A glutamine on a surface helix, flanked by aspartates and histidines, marks the middle of the site addressed here on the bacterial nitrogen regulatory protein P-II. The binder is a nanobody of 113 residues. Every structure and every verdict on binding below comes from computation, not experiment.

Target sequence: MKLIIAVVQNEDADAVIDALLETDFRATRLASTGGFLRRGNTTIMIGVQDHQVDQVLDVIRHEARARAQQGEGTEVQTSAATVFVLNLEDYHRL

Starting nanobody: QVQLQESGGGLVQPGGSLRLSCAASGTDISKTLMGWYRQAPGKERELVASISIRGSPNYAESVEGRFTISRDNVKNTLYLQMNSLKPEDTAMYYCRDFFKKSWGQGTQVTVSS

Predicted starting complex, target first:
Amino acid sequence: MKLIIAVVQNEDADAVIDALLETDFRATRLASTGGFLRRGNTTIMIGVQDHQVDQVLDVIRHEARARAQQGEGTEVQTSAATVFVLNLEDYHRL
Amino acid sequence: QVQLQESGGGLVQPGGSLRLSCAASGTDISKTLMGWYRQAPGKERELVASISIRGSPNYAESVEGRFTISRDNVKNTLYLQMNSLKPEDTAMYYCRDFFKKSWGQGTQVTVSS
């Protein structure tokens, strides 16, 4: 299993989450009490099987890129999203 | 404009096979996330299978091991090979381009003894 942690712009978060839900992936917004989450960005978490990672990345890349393309469309590429893909050794529902 | 045309549906006995095709125009299926949905009467439309831009397939649990999604990027056509068909697979099957948010018209699959 993989855990995907995606850092997207606040303006993109709803669109990314909605697109993930349409493709049957559940995303969770992360909240922080210690300032871990940066201003202007939303961090979302998606738990997936290994073979599903490509599709989640396709969705996130598309939704973030689509909004960036609607902007000025200039050289700006401060990343539309930063995505971490982590191996899960184990998880438990208690 | 994106156009998606499904074909290959029909009536088949339980245990039989069908291959659905979705011919696409106005979109490059090698650069988008494509999938198959189905809707039985009185039920919500459900995702059956999808294929990533890099070609990685994903399947609903109910069809895993029986259905195979694939594509031919030269013909710009998406496929769904359906084996070991069950009455529960009876539905209208739709092709979906997720990025363009486009649907096909659907092709009926009926599995009946």

Numbering runs sequentially along each chain, not by an antibody scheme. The glutamine is target Q55, on a helix running from H51 to E63, beside a patch formed by E22, T23 and D24. At the start, the binder's CDR2 lies along this helix, with S50 hydrogen-bonded to target Q55 and R54 in a salt bridge with target D54. Binder Y37, L47, R96 and F98 meet the neighboring patch, and F99 reaches target H62. Mutations always refer to the binder. Each step is made on the current lead, initially the starting nanobody, and is judged against it.

Step 1 pairs S50D with S52G in CDR2 and is predicted to destabilize the complex severely. In the lead, S50 hydrogen-bonds to target Q55, and S52 rests against target D54 and Q55. The variant has no reliable binding mode, so its contacts cannot be read. It puts a negative charge near an acidic helix and removes a side chain, and this step cannot separate those effects.

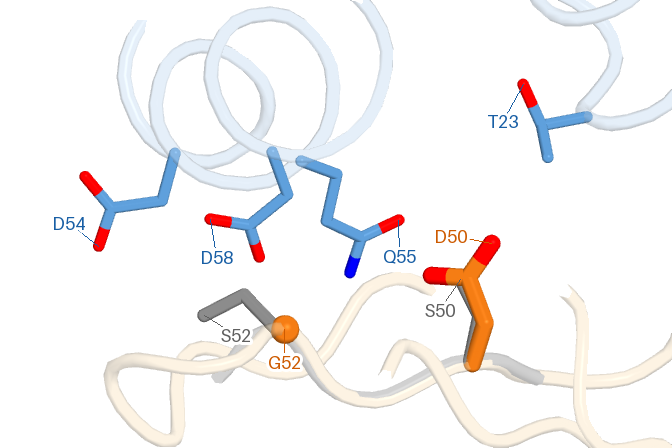
S50D and S52G overlaid on the lead's pose near target T23, D54, Q55 and D58, with old side chains gray, new ones orange and target residues blue. In every panel, a dashed line is a polar contact in that particular model; the description keeps to bonds found in a majority of the models.

Step 2 introduces I53F and S56G, also in CDR2, and the predicted destabilization is again large. I53 lies against target D58 and bonds to it through the backbone, while S56 hydrogen-bonds to target D54 and, by its backbone, to Q55. No dependable pose emerges. A bulky ring at 53, or a looser loop without the hydroxyl at 56, could be responsible.

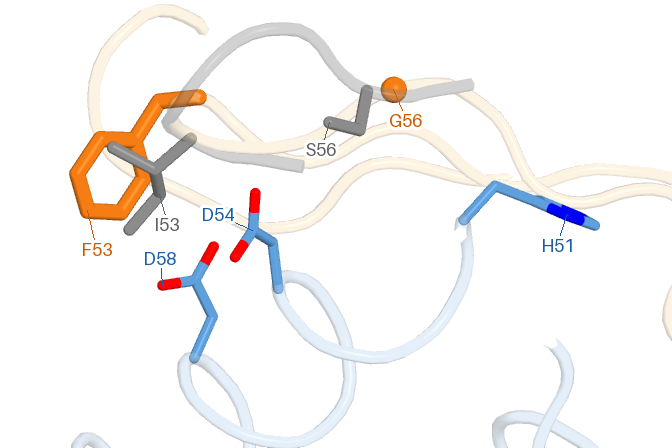
I53F and S56G near target H51, D54 and D58.

Step 3, N58D in CDR2, is predicted to stabilize the complex. The asparagine hydrogen-bonds only to target Q52, whereas the aspartate bonds to both H51 and Q52 and fits closely against them. Binder S56 also trades its bond to target D54 for one to the backbone of H51. A carboxylate probably suits this end of the helix because histidine and glutamine can both donate hydrogen bonds. The variant becomes the current lead.

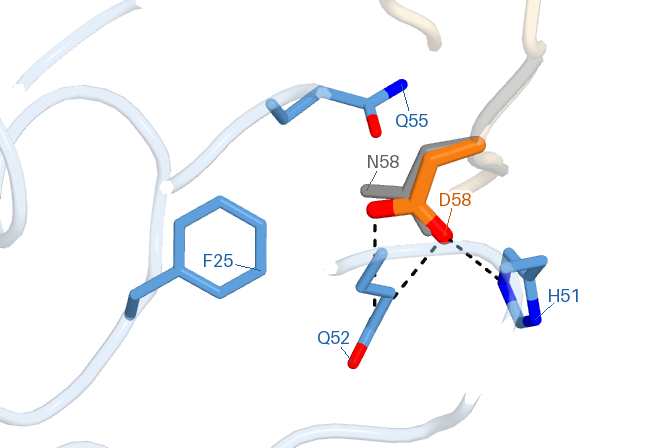
N58D with target F25, H51, Q52 and Q55.

Step 4 combines S56R and D58F, which are predicted to destabilize the complex. The nanobody moves to a different pose. R56 forms a salt bridge with target E63 and touches H62 and A66, while F58 lies against target R65, A66 and Q69. These new contacts apparently do not make up for the hydrogen bonds that the smaller residues made around target H51 and Q52. The lead is kept.

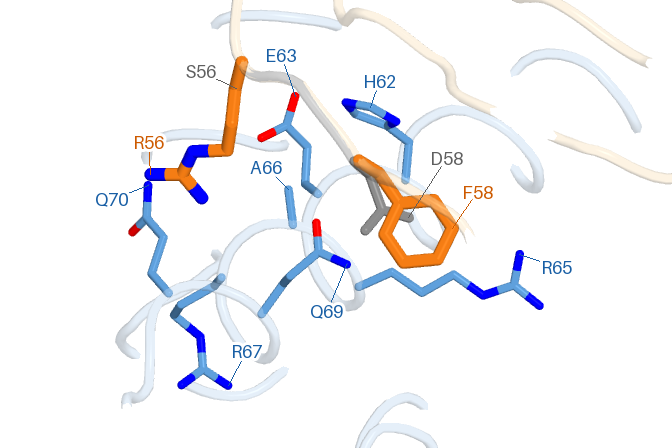
S56R and D58F, with the old binder overlaid on the new pose, near target H62, E63, R65, A66 and Q69.

Step 5 takes S50D alone, and the modelled complex is strongly destabilized. The serine's hydrogen bond to target Q55 gives way to a model with no trustworthy placement. Aspartate lacks the serine's hydrogen-bond donor and would probably be costly to bury here. This mutation is enough to account for step 1, which leaves the effect of S52G unknown.

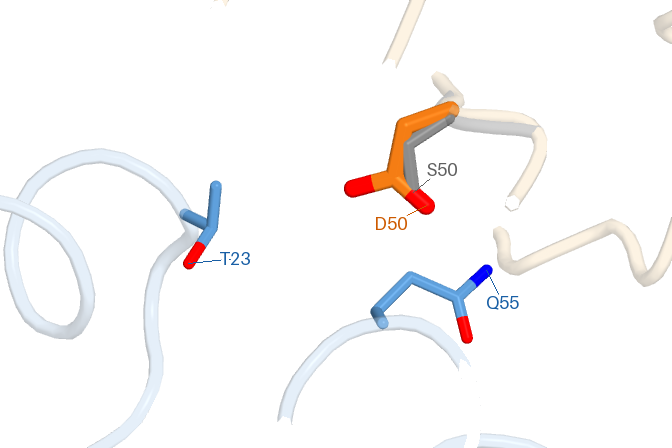
S50D overlaid on the lead's pose beside target T23 and Q55.

Step 6 brings T32S in CDR1 together with S56T, and the pair is predicted to stabilize the complex. Position 32 has no consistent target contact with either residue. T56 lies against target H51 as well as D54, hydrogen-bonds to D54 in place of the H51 backbone, and keeps the backbone bond to Q55. The backbone of binder F99 also gains a bond to target H62. Threonine's extra methyl may improve the fit while preserving a hydroxyl, although neither mutation is tested alone. Both pass into the new lead.

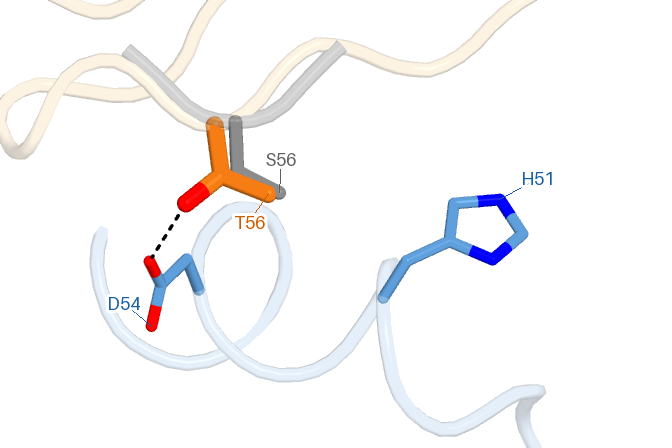
S56T next to target H51 and D54.

In step 7, D58S and the CDR3 mutation F99L are predicted to weaken the complex. S58 keeps hold of target H51 but loses Q52. L99 touches target V59 and H62, without the phenylalanine's contact with target D58 or its backbone bond to H62. In the framework, L47 leaves target T23 and D24, and Y37 switches its bond from the E22 backbone to D24. The losses are spread widely, so neither mutation can be singled out, and both are dropped.

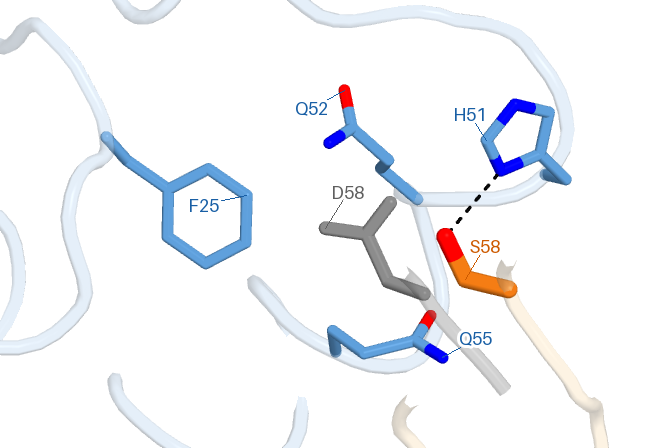
D58S with target F25, H51, Q52 and Q55.

Step 8 makes R54K in CDR2 and F98Y in CDR3, and a less stable complex is predicted. The arginine's salt bridge with target D54 fades to a marginal contact with lysine. Y98 still meets target T23 but no longer E22. Binder L47 loses target T23 and D24, and T56 loses H51. Both substitutions look conservative, yet lysine may not match the reach and geometry of arginine, and the added hydroxyl may shift the ring. The lead stands.

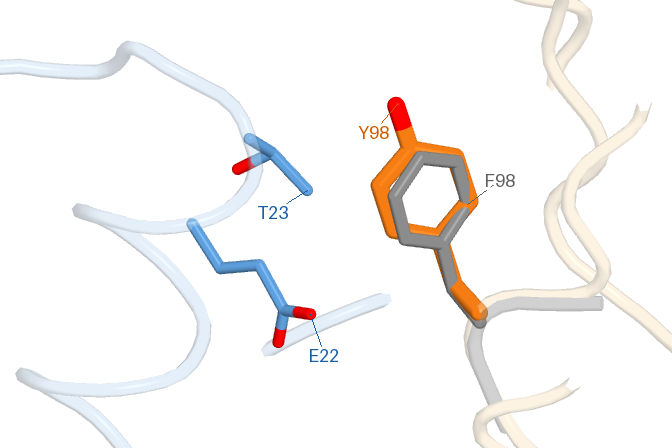
F98Y beside target E22 and T23.

Step 9 joins K31E in CDR1 with F99A, for a predicted gain in stability. K31 has no persistent contact, and E31 only grazes target H62. A99 still touches H62 but gives up target D58 and the backbone bond. Binder L33 takes over both roles, resting against target D58 and bonding to H62 through its backbone. Binder D58 adds a contact with target Q55, while L47 loses target D24. Removing the ring may let CDR1 settle closer to the helix, but the change at 31 could also contribute. This variant is now the current lead.

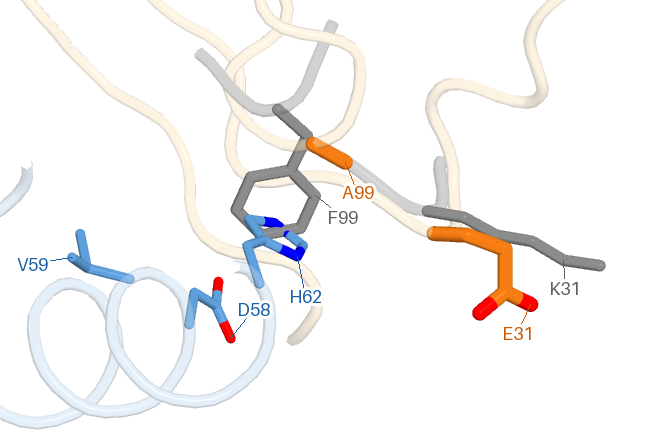
K31E and F99A near target D58, V59 and H62.

Step 10, I51L in CDR2, leaves predicted stability essentially unchanged. Both residues only brush target Q55, so rearranging the branches of this side chain seems to matter little to the interface. The lead retains I51.

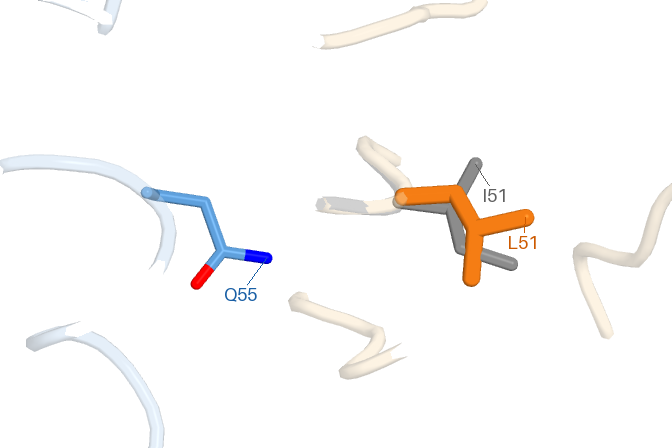
I51L near target Q55.

Step 11 applies S52R and D58T and is predicted to destabilize the complex heavily. In the lead, S52 sits against target D54, and binder D58 engages target H51, Q52 and Q55. The variant cannot be placed with any certainty. Arginine might seem a natural partner for an acidic helix, but there may be no room for it at 52, and the carboxylate at 58 disappears at the same time.

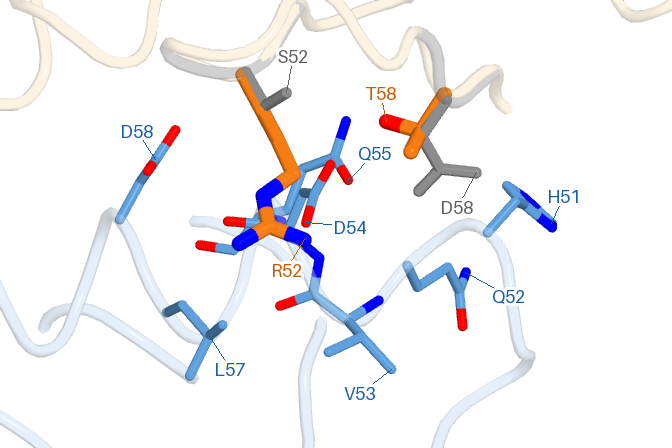
S52R and D58T overlaid on the lead's pose near target H51, Q52, D54, Q55 and D58.

With R54W and F98D, step 12 produces a large predicted loss of stability. Tryptophan cannot form the salt bridge that R54 makes with target D54. Aspartate replaces a ring lying against target E22 and T23 with a charge that E22 would be expected to repel. Either could do the damage, and the model offers no credible pose to distinguish them.

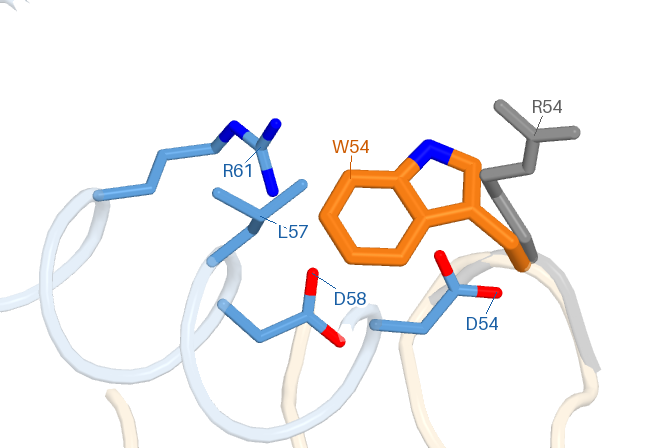
R54W overlaid on the lead's pose near target D54, L57, D58 and R61.

Step 13 is L33F in CDR1, which is predicted to destabilize the complex. Phenylalanine keeps the leucine's contacts with target Q55 and D58 and its backbone bond to H62, and it additionally reaches T23 and V59. The contacts alone do not explain the loss, though the ring may crowd a space that leucine already fills well. L33 stays.

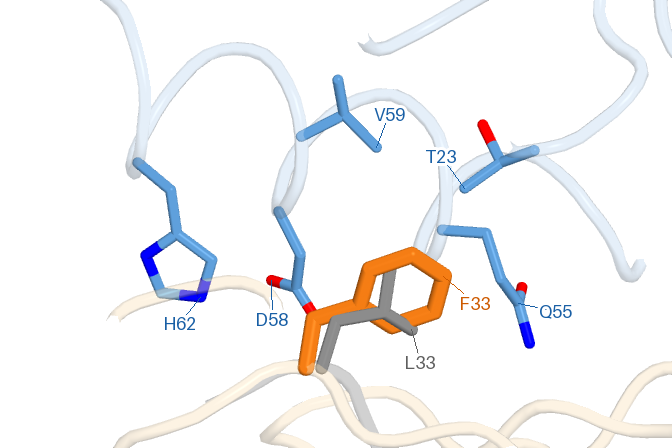
L33F among target T23, Q55, D58, V59 and H62.

In step 14, the single mutation S52N sharply destabilizes the computed complex. The serine's close fit against target D54 is lost along with any well-defined pose. Asparagine is polar like serine and only modestly larger, which suggests a tight limit on size where CDR2 meets the helix.

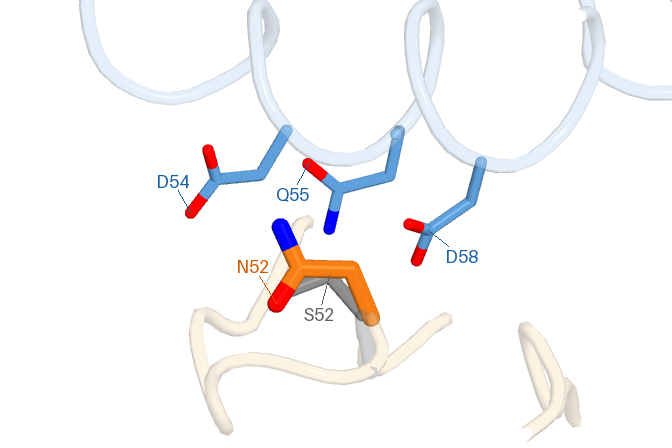
S52N overlaid on the lead's pose near target D54, Q55 and D58.

Step 15, F98L, is predicted to be about neutral for the complex. Leucine holds the contact with target T23 and lets go of E22, while binder Y37 comes to rest against target E22 and L47 regains D24. A nonpolar side chain seems sufficient here, with the framework perhaps compensating for the missing ring. The lead keeps F98.

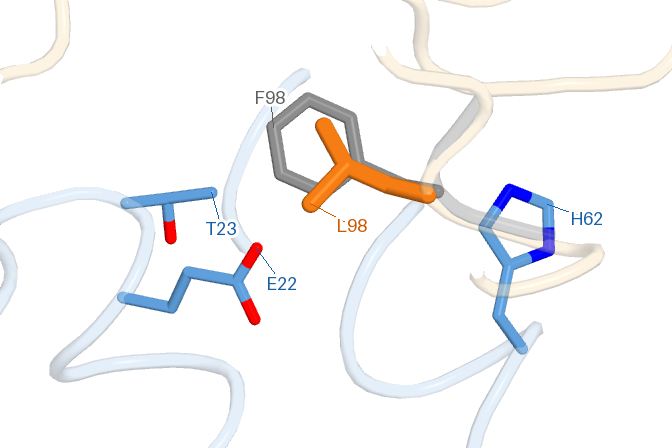
F98L with target E22, T23 and H62.

Step 16 combines S50T and S52A, with no appreciable change in predicted stability. T50 preserves the hydrogen bond to target Q55, A52 still lies against target D54, and binder L47 picks up target D24. This fits a need for a small hydroxyl-bearing residue at 50, and for smallness more than polarity at 52. Neither mutation is carried forward.

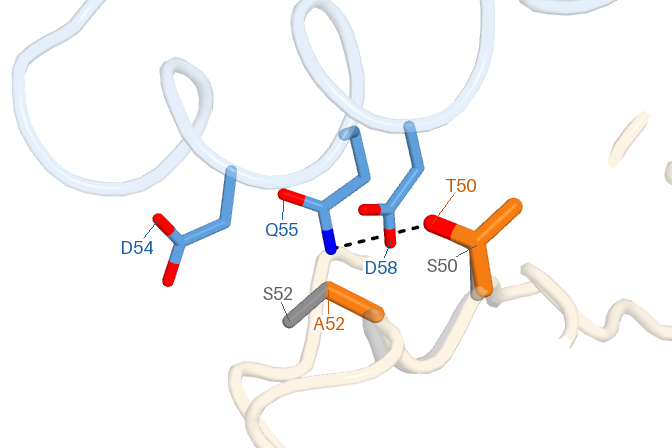
S50T and S52A beside target D54, Q55 and D58.

For step 17, E31Q, the computed complex is about as stable as before. Glutamine, like glutamate, makes only glancing contact with target H62. The gain in step 9 therefore seems not to require a negative charge at 31, although removing the lysine could still have helped. E31 remains in the lead.

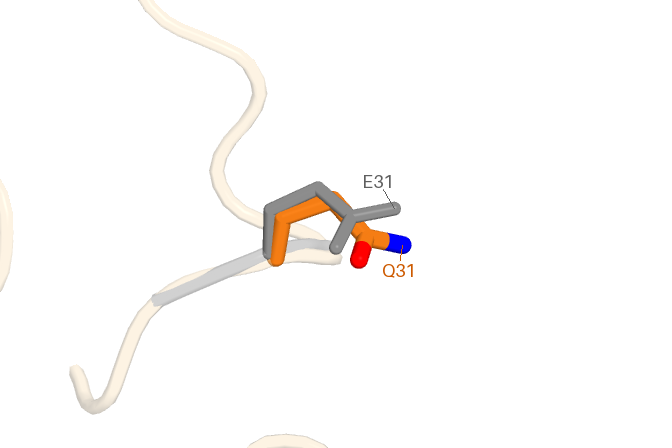
E31Q, with no target residue close enough to be drawn.

Step 18 tries S52K, and the prediction is a strongly destabilized complex. Where serine fits against target D54, lysine yields no convincing docking arrangement, despite its opposite charge. Taken with the asparagine, arginine and alanine variants, this points to lack of space as the likely constraint at 52.

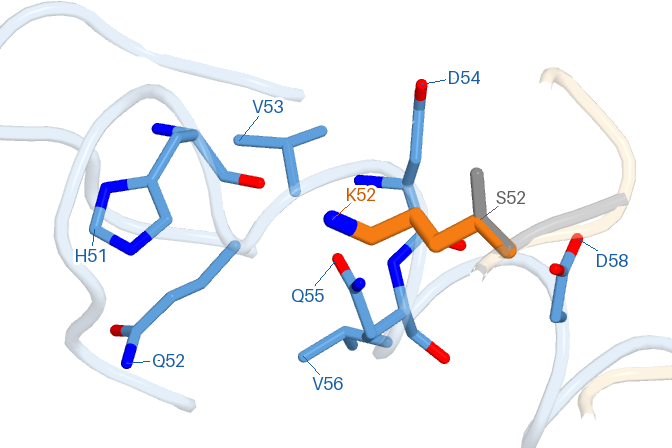
S52K overlaid on the lead's pose near target H51, Q52, D54, Q55 and D58.

The best design overall is the lead from step 9, carrying K31E, T32S, S56T, N58D and F99A. It is predicted to form a far more stable complex than the starting nanobody, and its interface is modelled with confidence.

Final nanobody: QVQLQESGGGLVQPGGSLRLSCAASGTDISESLMGWYRQAPGKERELVASISIRGTPDYAESVEGRFTISRDNVKNTLYLQMNSLKPEDTAMYYCRDFAKKSWGQGTQVTVSS

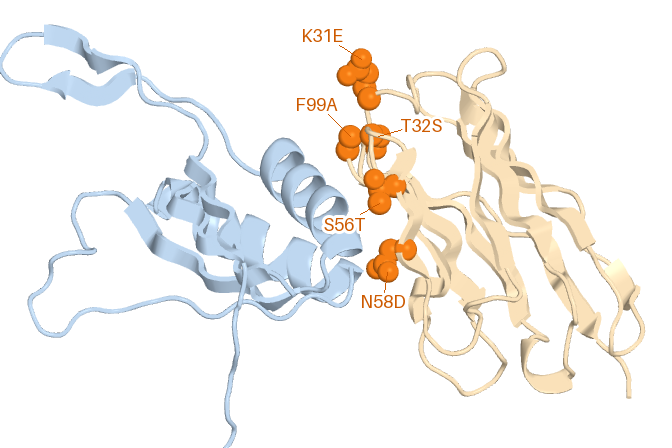
The whole final complex, with the target pale blue, the binder pale orange and side chains that differ from the start as orange spheres.

The predictions favor a binder whose CDR2 fits closely along the target helix from H51 to D58. Binder position 50 does well with serine or threonine, hydrogen-bonded to target Q55, and position 52 with a residue as small as serine or alanine. Aspartate at 58, bonding to target H51 and Q52, is the one improvement isolated by a single mutation. The best model also has I53 against target D58, with the R54 salt bridge and the T56 hydroxyl both holding target D54, although those positions are varied only in pairs.

Around this core, the predictions favor leucine at binder position 33 against target Q55 and D58, and phenylalanine or leucine at 98 against target T23. Alanine at 99, introduced together with K31E, suits the space beside target H62. Binder Y37 and L47 contact target E22 and T23, and R96 and K101 form salt bridges with target E22 and E63, but none of these is tested by mutation. Positions 31 and 51 accept conservative changes.

The models argue against aspartate at binder position 50, asparagine or longer side chains at 52, and phenylalanine at 33. With less certainty, they also disfavor replacing the binder's R54 or D58, or placing an acid at 98. On this largely acidic surface, the predictions favor a charge only where it has both room and a suitable partner.